# Side-chain edits in a minibinder against a Demequina single-stranded DNA-binding protein

A surface that mixes nonpolar side chains, charged groups and exposed backbone poses an awkward chemical problem: a binder has to cover the greasy parts without stranding polar groups away from both water and a partner. The site on this single-stranded DNA-binding protein from Demequina was such a surface, with leucine and isoleucine near basic residues and a long stretch rich in alanine, glycine and glutamate.

Target sequence: MNELQVTVVGWAATDVRLTVGKNGAAVASFRLASTPRYFDRARGEWVDGSTEWFTVRAFRGSAILIKQSVEKGQPVLVTGRMRTNLWESEKGPRTDLVIDATAVGHDLTRGFATFTRAVGDESMGEGDGTAAGEAIEAARGEAEEHGPGGEELDEPEDAEVEEPTLVR

Starting minibinder, 65 residues: HNKSYKIGEYQLGAMYNDDDGLWYVYLLHRPKDKPEDQKVQLLGLFKTKEEAFKFAEKVLKKYSQ

Co-folded model of the target and the binder:
């Protein structure tokens, strides 16, 4: 296969945005920045190179886990397939580098992390919702059930800020 | 098919992930005054739709009584 497989080390420059579509499928996205540094012997100090920017996307289960785990400012490592996305901005055409992630992790050369296994032990099927119960109680909302294709809960809010991948 | 319940600013959802064949039950919070501050919590993973939906309904019933 002729894929652009990439691995990028950098940081989450935005919060992760989770969007749930009409069919209930989740997509997570965030901006990833990567700025190489090198030592400048003449100045005796480290200096920054050019920052490269990417839009990272992840789908379904990975989207949930990434949204729960990654926050703006955190150092991350992302691997996946890269593609370009061309779109028209108010100032002319723009090219966005998009990574459809196959894995996302924290960069442990830059900090600590605590890992919790997403697939629980044998008690996973037990699924006692103590934490969920507390969240429901806090919300005090009246749950409204939706059948298949029920009420659309989430409109694609405009990608707003930086760089929605737009589009076309 | 996936299923969700709206509870004020929260959404309790059950979503199939065909990457691993599991059903994800999660709780998403989107504050009205600051939607960008959303948070999500995975509540459980299930091998079948029936188990996931039963769990989600159990959660709702336990705290709606």
């Amino acid at each position: 296969m002729n894929e652009l497989q990439v691995t990028v080390v950098g940081w989450a420059a935005t919060d992760v945005r989770l969007t749930v579509g009409k069919n209930g499928a989740a997509v997570a996205s965030f901006r990833l920045a990567s700025t190489p540094r090198y030592f400048d012997r003449a100045r005796g100090e480290w200096v920054d190179g050019s920052t490269e920017w990417f839009t990272v996307r992840a789908f379904r289960g990975s989207a949930i886990l990434i949204k729960q785990s990654v926050e703006k400012g955190q150092p991350v490592l992302v691997t996946g397939r890269m593609r370009t996305n061309l779109w028209e901005s108010e100032k002319g055409p723009r090219t966005d580098l998009v990574i459809d992630a196959t894995a996302v992790g924290h960069d442990l050369t830059r900090g600590f992390a605590t890992f919790t296994r997403a697939v629980g032990d044998e008690s996973m099927g037990e699924g006692d919702g103590t934490a969920a119960g507390e969240a429901i109680e806090a919300a005090r909302g009246e749950a409204e059930e939706h059948g298949p294709g029920g009420e659309e809960l989430d409109e694609p809010e405009d990608a707003e800020v930086e760089e929605p991948t737009l589009v076309r | 098919h996936n299923k969700s319940y709206k509870i004020g600013e929260y959404q309790l959802g059950a979503m199939y992930n065909d990457d691993d064949g599991l059903w994800y039950v999660y709780l998403l919070h989107r504050p009205k005054d600051k939607p960008e501050d959303q948070k999500v919590q995975l509540l459980g993973l299930f091998k079948t739709k029936e188990e996931a939906f039963k769990f989600a309904e159990k959660v709702l019933k336990k705290y709606s009584q």

None of these binders was made or assayed, so every structure and outcome is a computed prediction. Each mutant was built from the working design, meaning the best design up to that point, and compared with it.

1. Y26F with Q38L was predicted to diminish binding greatly. In the starting binder, Tyr26 on strand 3 lay against the target's Ile64. The binder's Gln38, in a loop, touched target Leu18 and Lys67 and hydrogen-bonded to both, using the backbone in the case of Leu18. The mutant could not be placed reliably on the target. A leucine side chain cannot form hydrogen bonds, which suggested one cause, but removal of the tyrosine hydroxyl may also have mattered. Neither edit was kept.

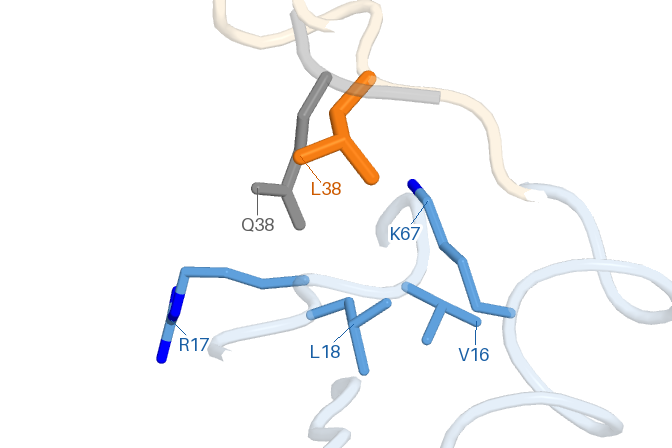
Q38L beside target Val16, Arg17, Leu18 and Lys67, with the old side chain gray, the new one orange and target residues blue. Only one of the repeated predictions is pictured each time, with dashes for its possible hydrogen bonds; the text counts only contacts that most of the models share.

2. The mutant carrying N2F and Q41Y came out behind in the prediction. The binder's loop residue Asn2 had hydrogen-bonded to the backbone of target Asn23 and rested on Gly24, while its Gln41, on strand 4, had touched target Ala131. No dependable binding arrangement emerged for the mutant. Aromatic rings may have fitted poorly against such small residues, and phenylalanine could not replace the asparagine's hydrogen bond, but the two effects were not separated. The start remained the working design.

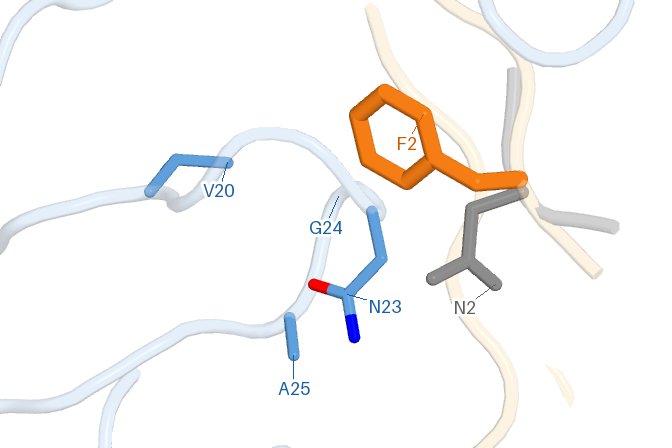
N2F laid onto the earlier design's pose, near target Val20, Asn23, Gly24 and Ala25.

3. Together, H1Q and I7V were predicted to boost binding. At the binder's amino terminus, His1 had lacked a consistent partner, whereas Gln1 lay against target Pro148. On binder strand 1, Ile7 had only grazed target Ala139 and Glu142, but Val7 settled against Ile136, Ala139 and Arg140 in a target helix. The binder's Tyr10 also gained contact with target Ala135. The smaller valine may have let the helix approach more closely, although this mutant alone could not assign the credit. Both edits entered the working design.

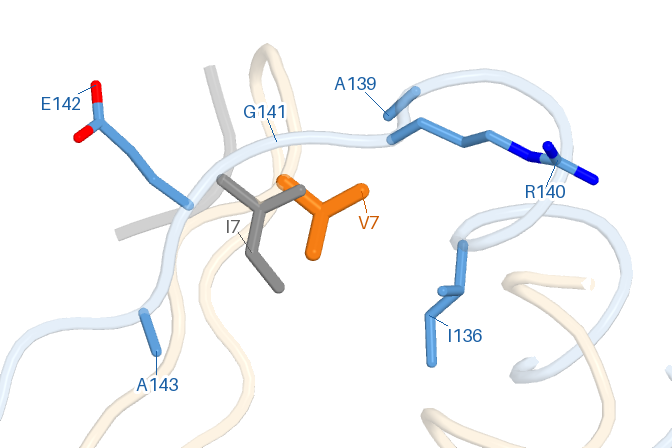
I7V with target Ile136 and the stretch from Ala139 to Ala143.

4. For R30E, the predicted effect was positive. The binder's Arg30, in a loop, had made only glancing contact with target Leu18. Its replacement formed a salt bridge with target Arg17, which also gained a hydrogen bond to the backbone of binder Pro35. The likely explanation was charge complementarity, since a positive side chain near a target arginine had given way to a negative one able to pair with it. R30E was carried forward.

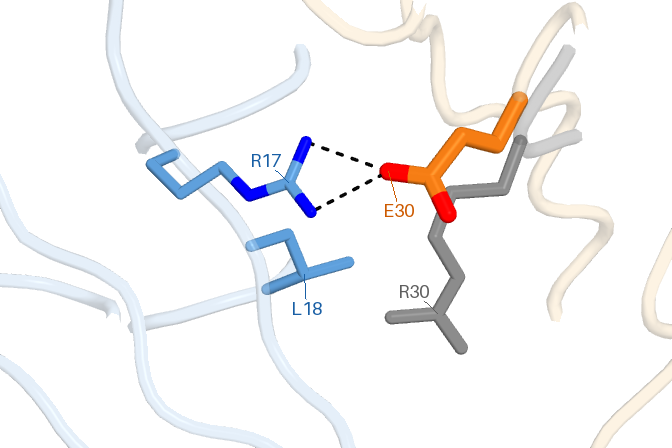
R30E beside target Arg17 and Leu18.

5. The reversal V7I was computed to be unfavorable. In the current model, the binder's Val7 only brushed target Glu142, and Ile7 reached target Ile136 instead. Elsewhere, binder Met15 lost its contact with target Ala25, and binder Leu42 parted from target Met124. The extra methylene group may have bought a local contact at the expense of the wider fit, at least in this version of the binder. Valine stayed.

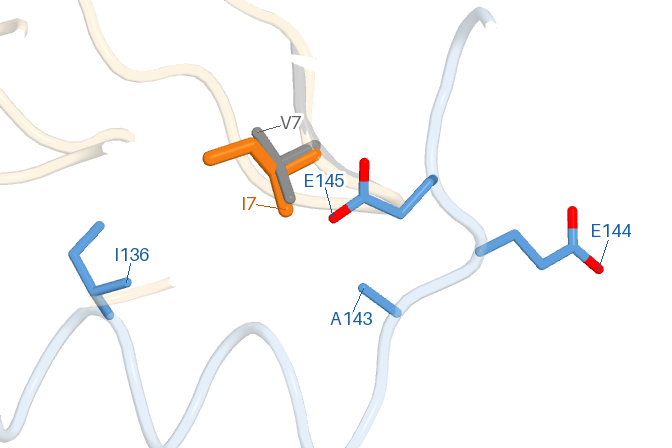
V7I near target Ile136, Ala143, Glu144 and Glu145, with the old binder laid onto the new pose.

6. With Q1I and M15R, the binder was predicted to bind much more weakly. Its Gln1 had no stable contact at this stage, but its Met15, on strand 2, lay among target Ala25, Ala26, Arg60 and Ile64. The prediction gave no trustworthy placement for the mutant. Flexible, nonpolar methionine seemed suited to that patch, where arginine would bring a positive charge close to target Arg60. M15R was therefore the likelier cause, though it was never tried alone. Both edits were dropped.

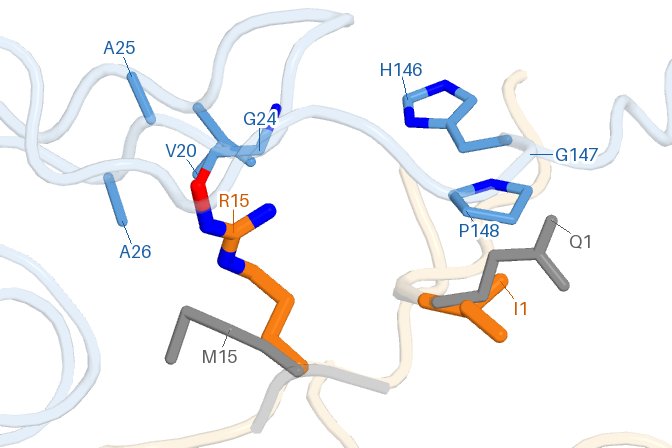
M15R and Q1I with target Val20, Gly24 to Ala26, and His146 to Pro148.

7. L27K had a negative predicted effect. Leu27, on binder strand 3, had lightly touched target Ala132, and the lysine found no lasting partner. The binder shifted on the target, and its Leu42 lost contact with target Met124. Even a marginal nonpolar contact may have helped seat the binder in a way that an unpaired charge could not. The working design retained leucine.

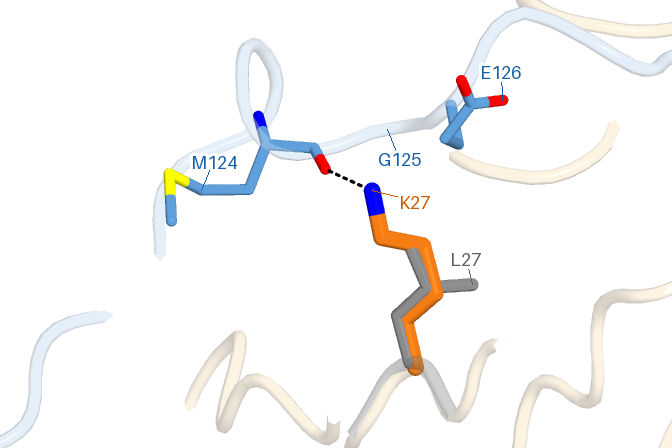
L27K near target Met124, Gly125 and Glu126, with the old binder superimposed on the new pose.

8. L22W left predicted binding about the same. The binder's Leu22, on strand 3, had made no regular contact, whereas tryptophan spread along the target from Val119 to Ser123. As the binder moved, its Asn17 gained a hydrogen bond to the backbone of target Gly61, its Gln41 bonded to target Glu126, and its Tyr24 met target Leu65. However, binder Met15 left target Ala25 and Ala26, and binder Asn17 no longer lay against target Arg60. Gains and losses apparently cancelled, and the edit was not adopted.

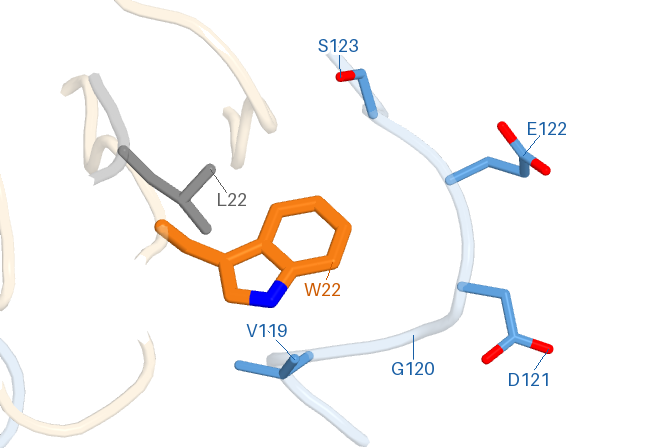
L22W alongside target residues Val119 to Ser123.

9. The pair Q1V and Q38A came out far behind in the prediction. The binder's Gln1 had no consistent contact to lose, while its Gln38 had lain against target Arg17, Leu18 and Lys67 and hydrogen-bonded to the latter two. The mutant's position on the target was left uncertain. Alanine offers neither the reach nor the amide of glutamine. Taken with the first mutant, this pointed to a need for binder Gln38, although a second edit accompanied it each time. The working design was unchanged.

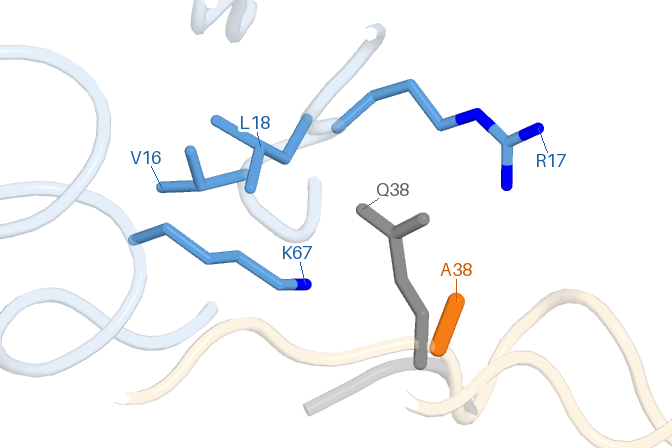
Q38A placed on the earlier design's pose, beside target Val16, Arg17, Leu18 and Lys67.

10. Combining V7M with V40S was computed to be strongly unfavorable. The binder's Val7 had merely skimmed target Glu142, but its Val40, on strand 4, had nestled among target Leu18, Ile64, Lys67 and Gln68. No reliable complex was obtained. Small, polar serine would probably cover the target's leucine and isoleucine poorly, making V40S the more plausible cause, though the pairing left that unproven. Neither edit was retained.

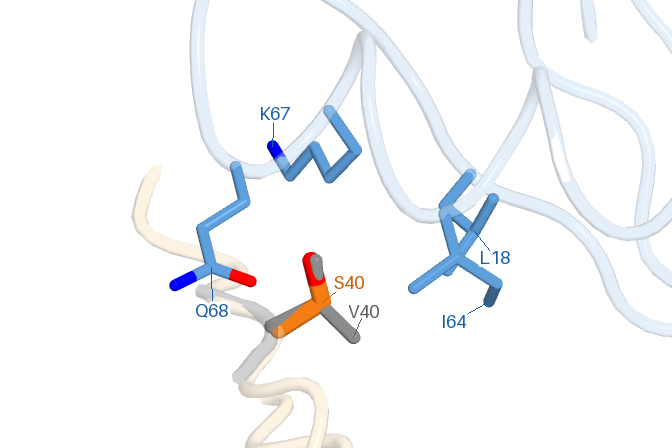
V40S laid onto the earlier design's pose, among target Leu18, Ile64, Lys67 and Gln68.

11. The N17D mutant was predicted to bind more tightly. On binder strand 2, Asn17 had rested against target Arg60 and Gly61. Aspartate kept the arginine contact and added a salt bridge to it, along with a hydrogen bond to the glycine's backbone. The binder also shifted: its Lys3 paired with target Glu145, its Phe46 met target Asp121, and its Phe55 met target Met124. In exchange, binder Leu42 and Leu45 lost target Met124 and Val119, respectively. Adding a complementary charge with almost no change in shape probably drove the gain, perhaps helped by the new seating. N17D joined the working design.

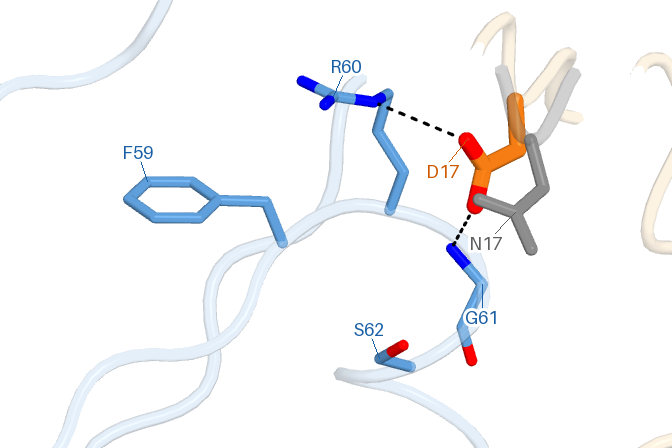
N17D with target Phe59, Arg60, Gly61 and Ser62.

12. K6Y with K62E came out roughly level in the prediction. Lys6, on binder strand 1, had shared a backbone hydrogen bond with target Glu142, while the tyrosine only grazed target Glu151 and Leu153. In the binder's helix, Lys62 had brushed target Met124, and the glutamate had no steady partner. The binder moved, bringing its Tyr10 onto target Ala139 but separating its Lys3, Tyr5 and Phe55 from target Glu145, Ala143 and Met124, respectively. The contacts did not explain why these losses cost so little. Both edits were set aside.

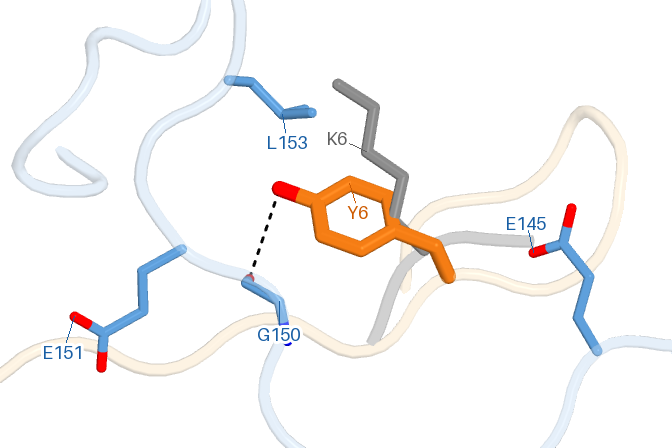
K6Y near target Glu145, Gly150, Glu151 and Leu153, with the old binder overlaid on the new pose.

13. On its own, K6Y was computed to be about neutral. The backbone hydrogen bond at this binder position switched from target Glu142 to Glu144, and the new ring lay against target His146. Binder Leu27 gained contact with target Ile136, while binder Tyr5 lost target Ala143. Backbone pairing does not require a particular side chain, which may explain the tolerance. Lysine remained in the working design.

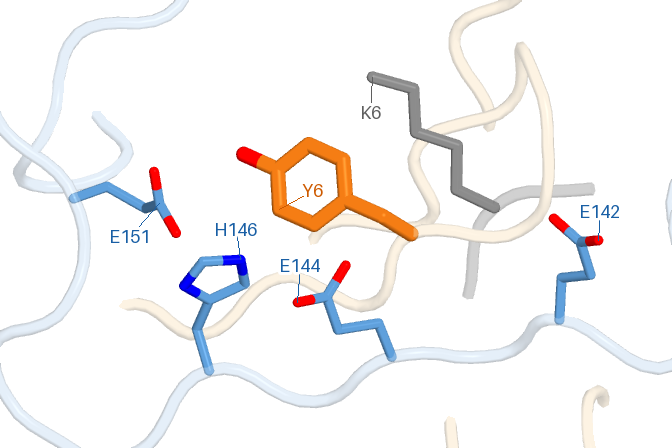
K6Y with target Glu142, Glu144, His146 and Glu151.

14. L45E was predicted to diminish binding. Leu45, on binder strand 4, had rested on target Ala118. Glutamate kept that contact and added a backbone hydrogen bond with target Val119, so the contacts alone did not account for the decline. One reasonable inference was that a carboxylate paid a price for shedding water beside nonpolar residues that offered no opposite charge. The edit was rejected.

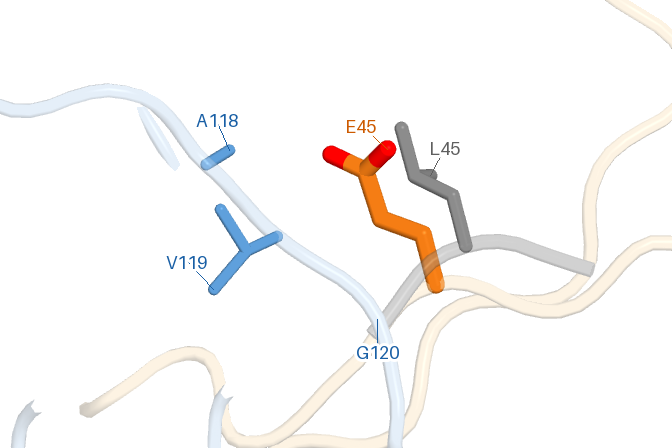
L45E beside target Ala118, Val119 and Gly120.

15. At the same position, L45V made little difference to predicted binding. Valine leaned on target Val119 in place of Ala118. The binder's Tyr10, Leu22 and Leu43 gained contacts with target Ala139, Val119 and Ala132, respectively, while its Lys3, Phe46 and Phe55 lost theirs with target Glu145, Asp121 and Met124. Set beside the glutamate result, this suggested that nonpolar character mattered more here than exact size. Leucine was kept.

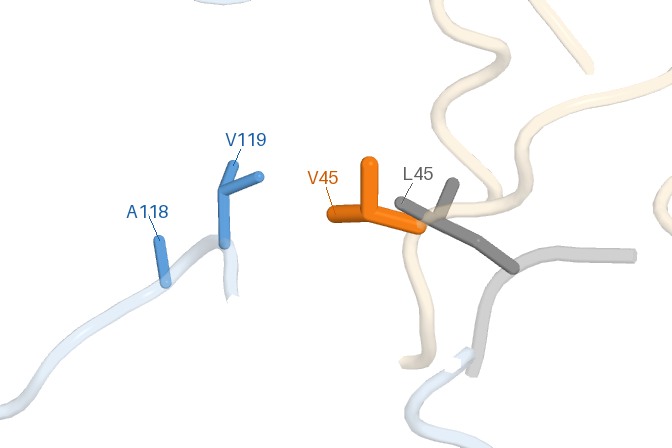
L45V next to target Ala118 and Val119.

16. V7I, now made in a binder containing Asp17, had essentially no predicted effect. The binder's Val7 had lain against target Ala139 and Glu142, and isoleucine touched target Ile136 and Ala139. Binder Leu45 regained target Val119, while binder Lys3 and Phe55 lost target Glu145 and Met124. The same edit had been computed to be unfavorable in the fifth mutant, so its effect appeared to depend on how the rest of the binder sat. The working design kept valine.

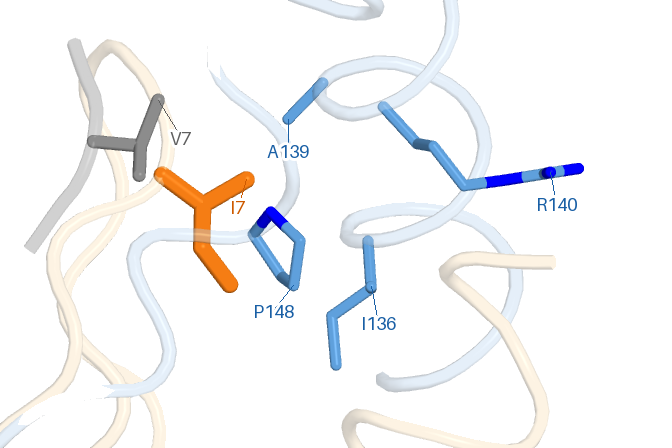
V7I with target Ile136, Ala139, Arg140 and Pro148, the old binder being laid onto the new pose.

17. With V7M alone, the binder was predicted to bind about as tightly as before. Methionine gave up valine's contacts with target Ala139 and Glu142 and only skimmed target Gly149 and Gly150. In the shifted complex, binder Tyr10 moved from target Ala135 to Ala139 and Glu142, and binder Glu9 approached the like charge of target Glu142. Binder Lys3 and Tyr5 lost target Glu145 and Ala143. These changes did not readily explain a level outcome, but the tolerance of methionine supported V40S as the main liability in the tenth mutant, albeit in a different background. V7M was not kept.

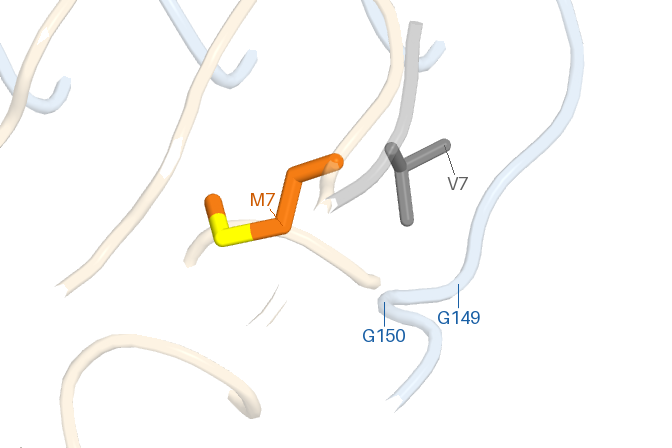
V7M near target Gly149 and Gly150, with the old binder superimposed on the new pose.

The best design overall was the eleventh mutant, which carried H1Q, I7V, N17D and R30E. It came out far ahead of the start in the prediction, and its interface was modelled with confidence.

Final sequence: QNKSYKVGEYQLGAMYDDDDGLWYVYLLHEPKDKPEDQKVQLLGLFKTKEEAFKFAEKVLKKYSQ

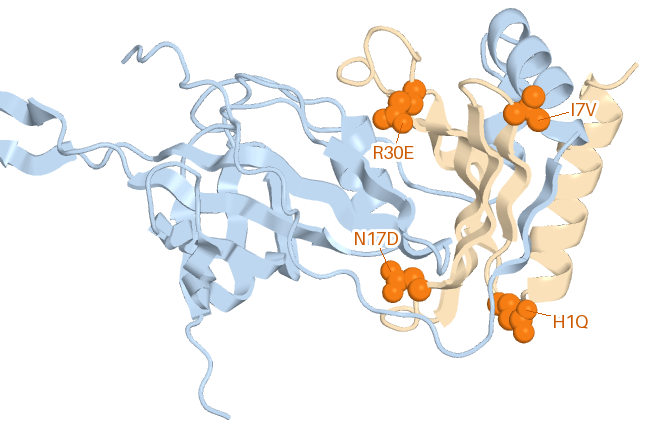
The whole final complex, with the target pale blue, the binder pale orange and the side chains from H1Q, I7V, N17D and R30E as orange spheres.

The predictions favored acidic side chains facing the target's arginines, and this advice rested on single edits. Binder Glu30 paired with target Arg17, while binder Asp17 joined its neighbors Asp18 and Asp19 around target Arg60. The core appeared to need nonpolar side chains at binder Met15, over target Ala25, Ala26 and Ile64, and at binder Val40, against target Leu18 and Ile64. It also appeared to need the amide of binder Gln38 to hydrogen-bond with target Leu18 and Lys67, although the evidence for these three positions came from paired edits.

Around that core, the predictions favored leucine over lysine at binder position 27, and leucine or valine over glutamate at position 45. Valine was never bettered at position 7, while positions 6 and 22 accepted aromatic rings without a clear predicted benefit. The changes to avoid were charges on nonpolar patches and, more tentatively, shrinking the core side chains, removing their hydrogen-bonding groups, or placing aromatic rings at binder positions 2 and 41 together.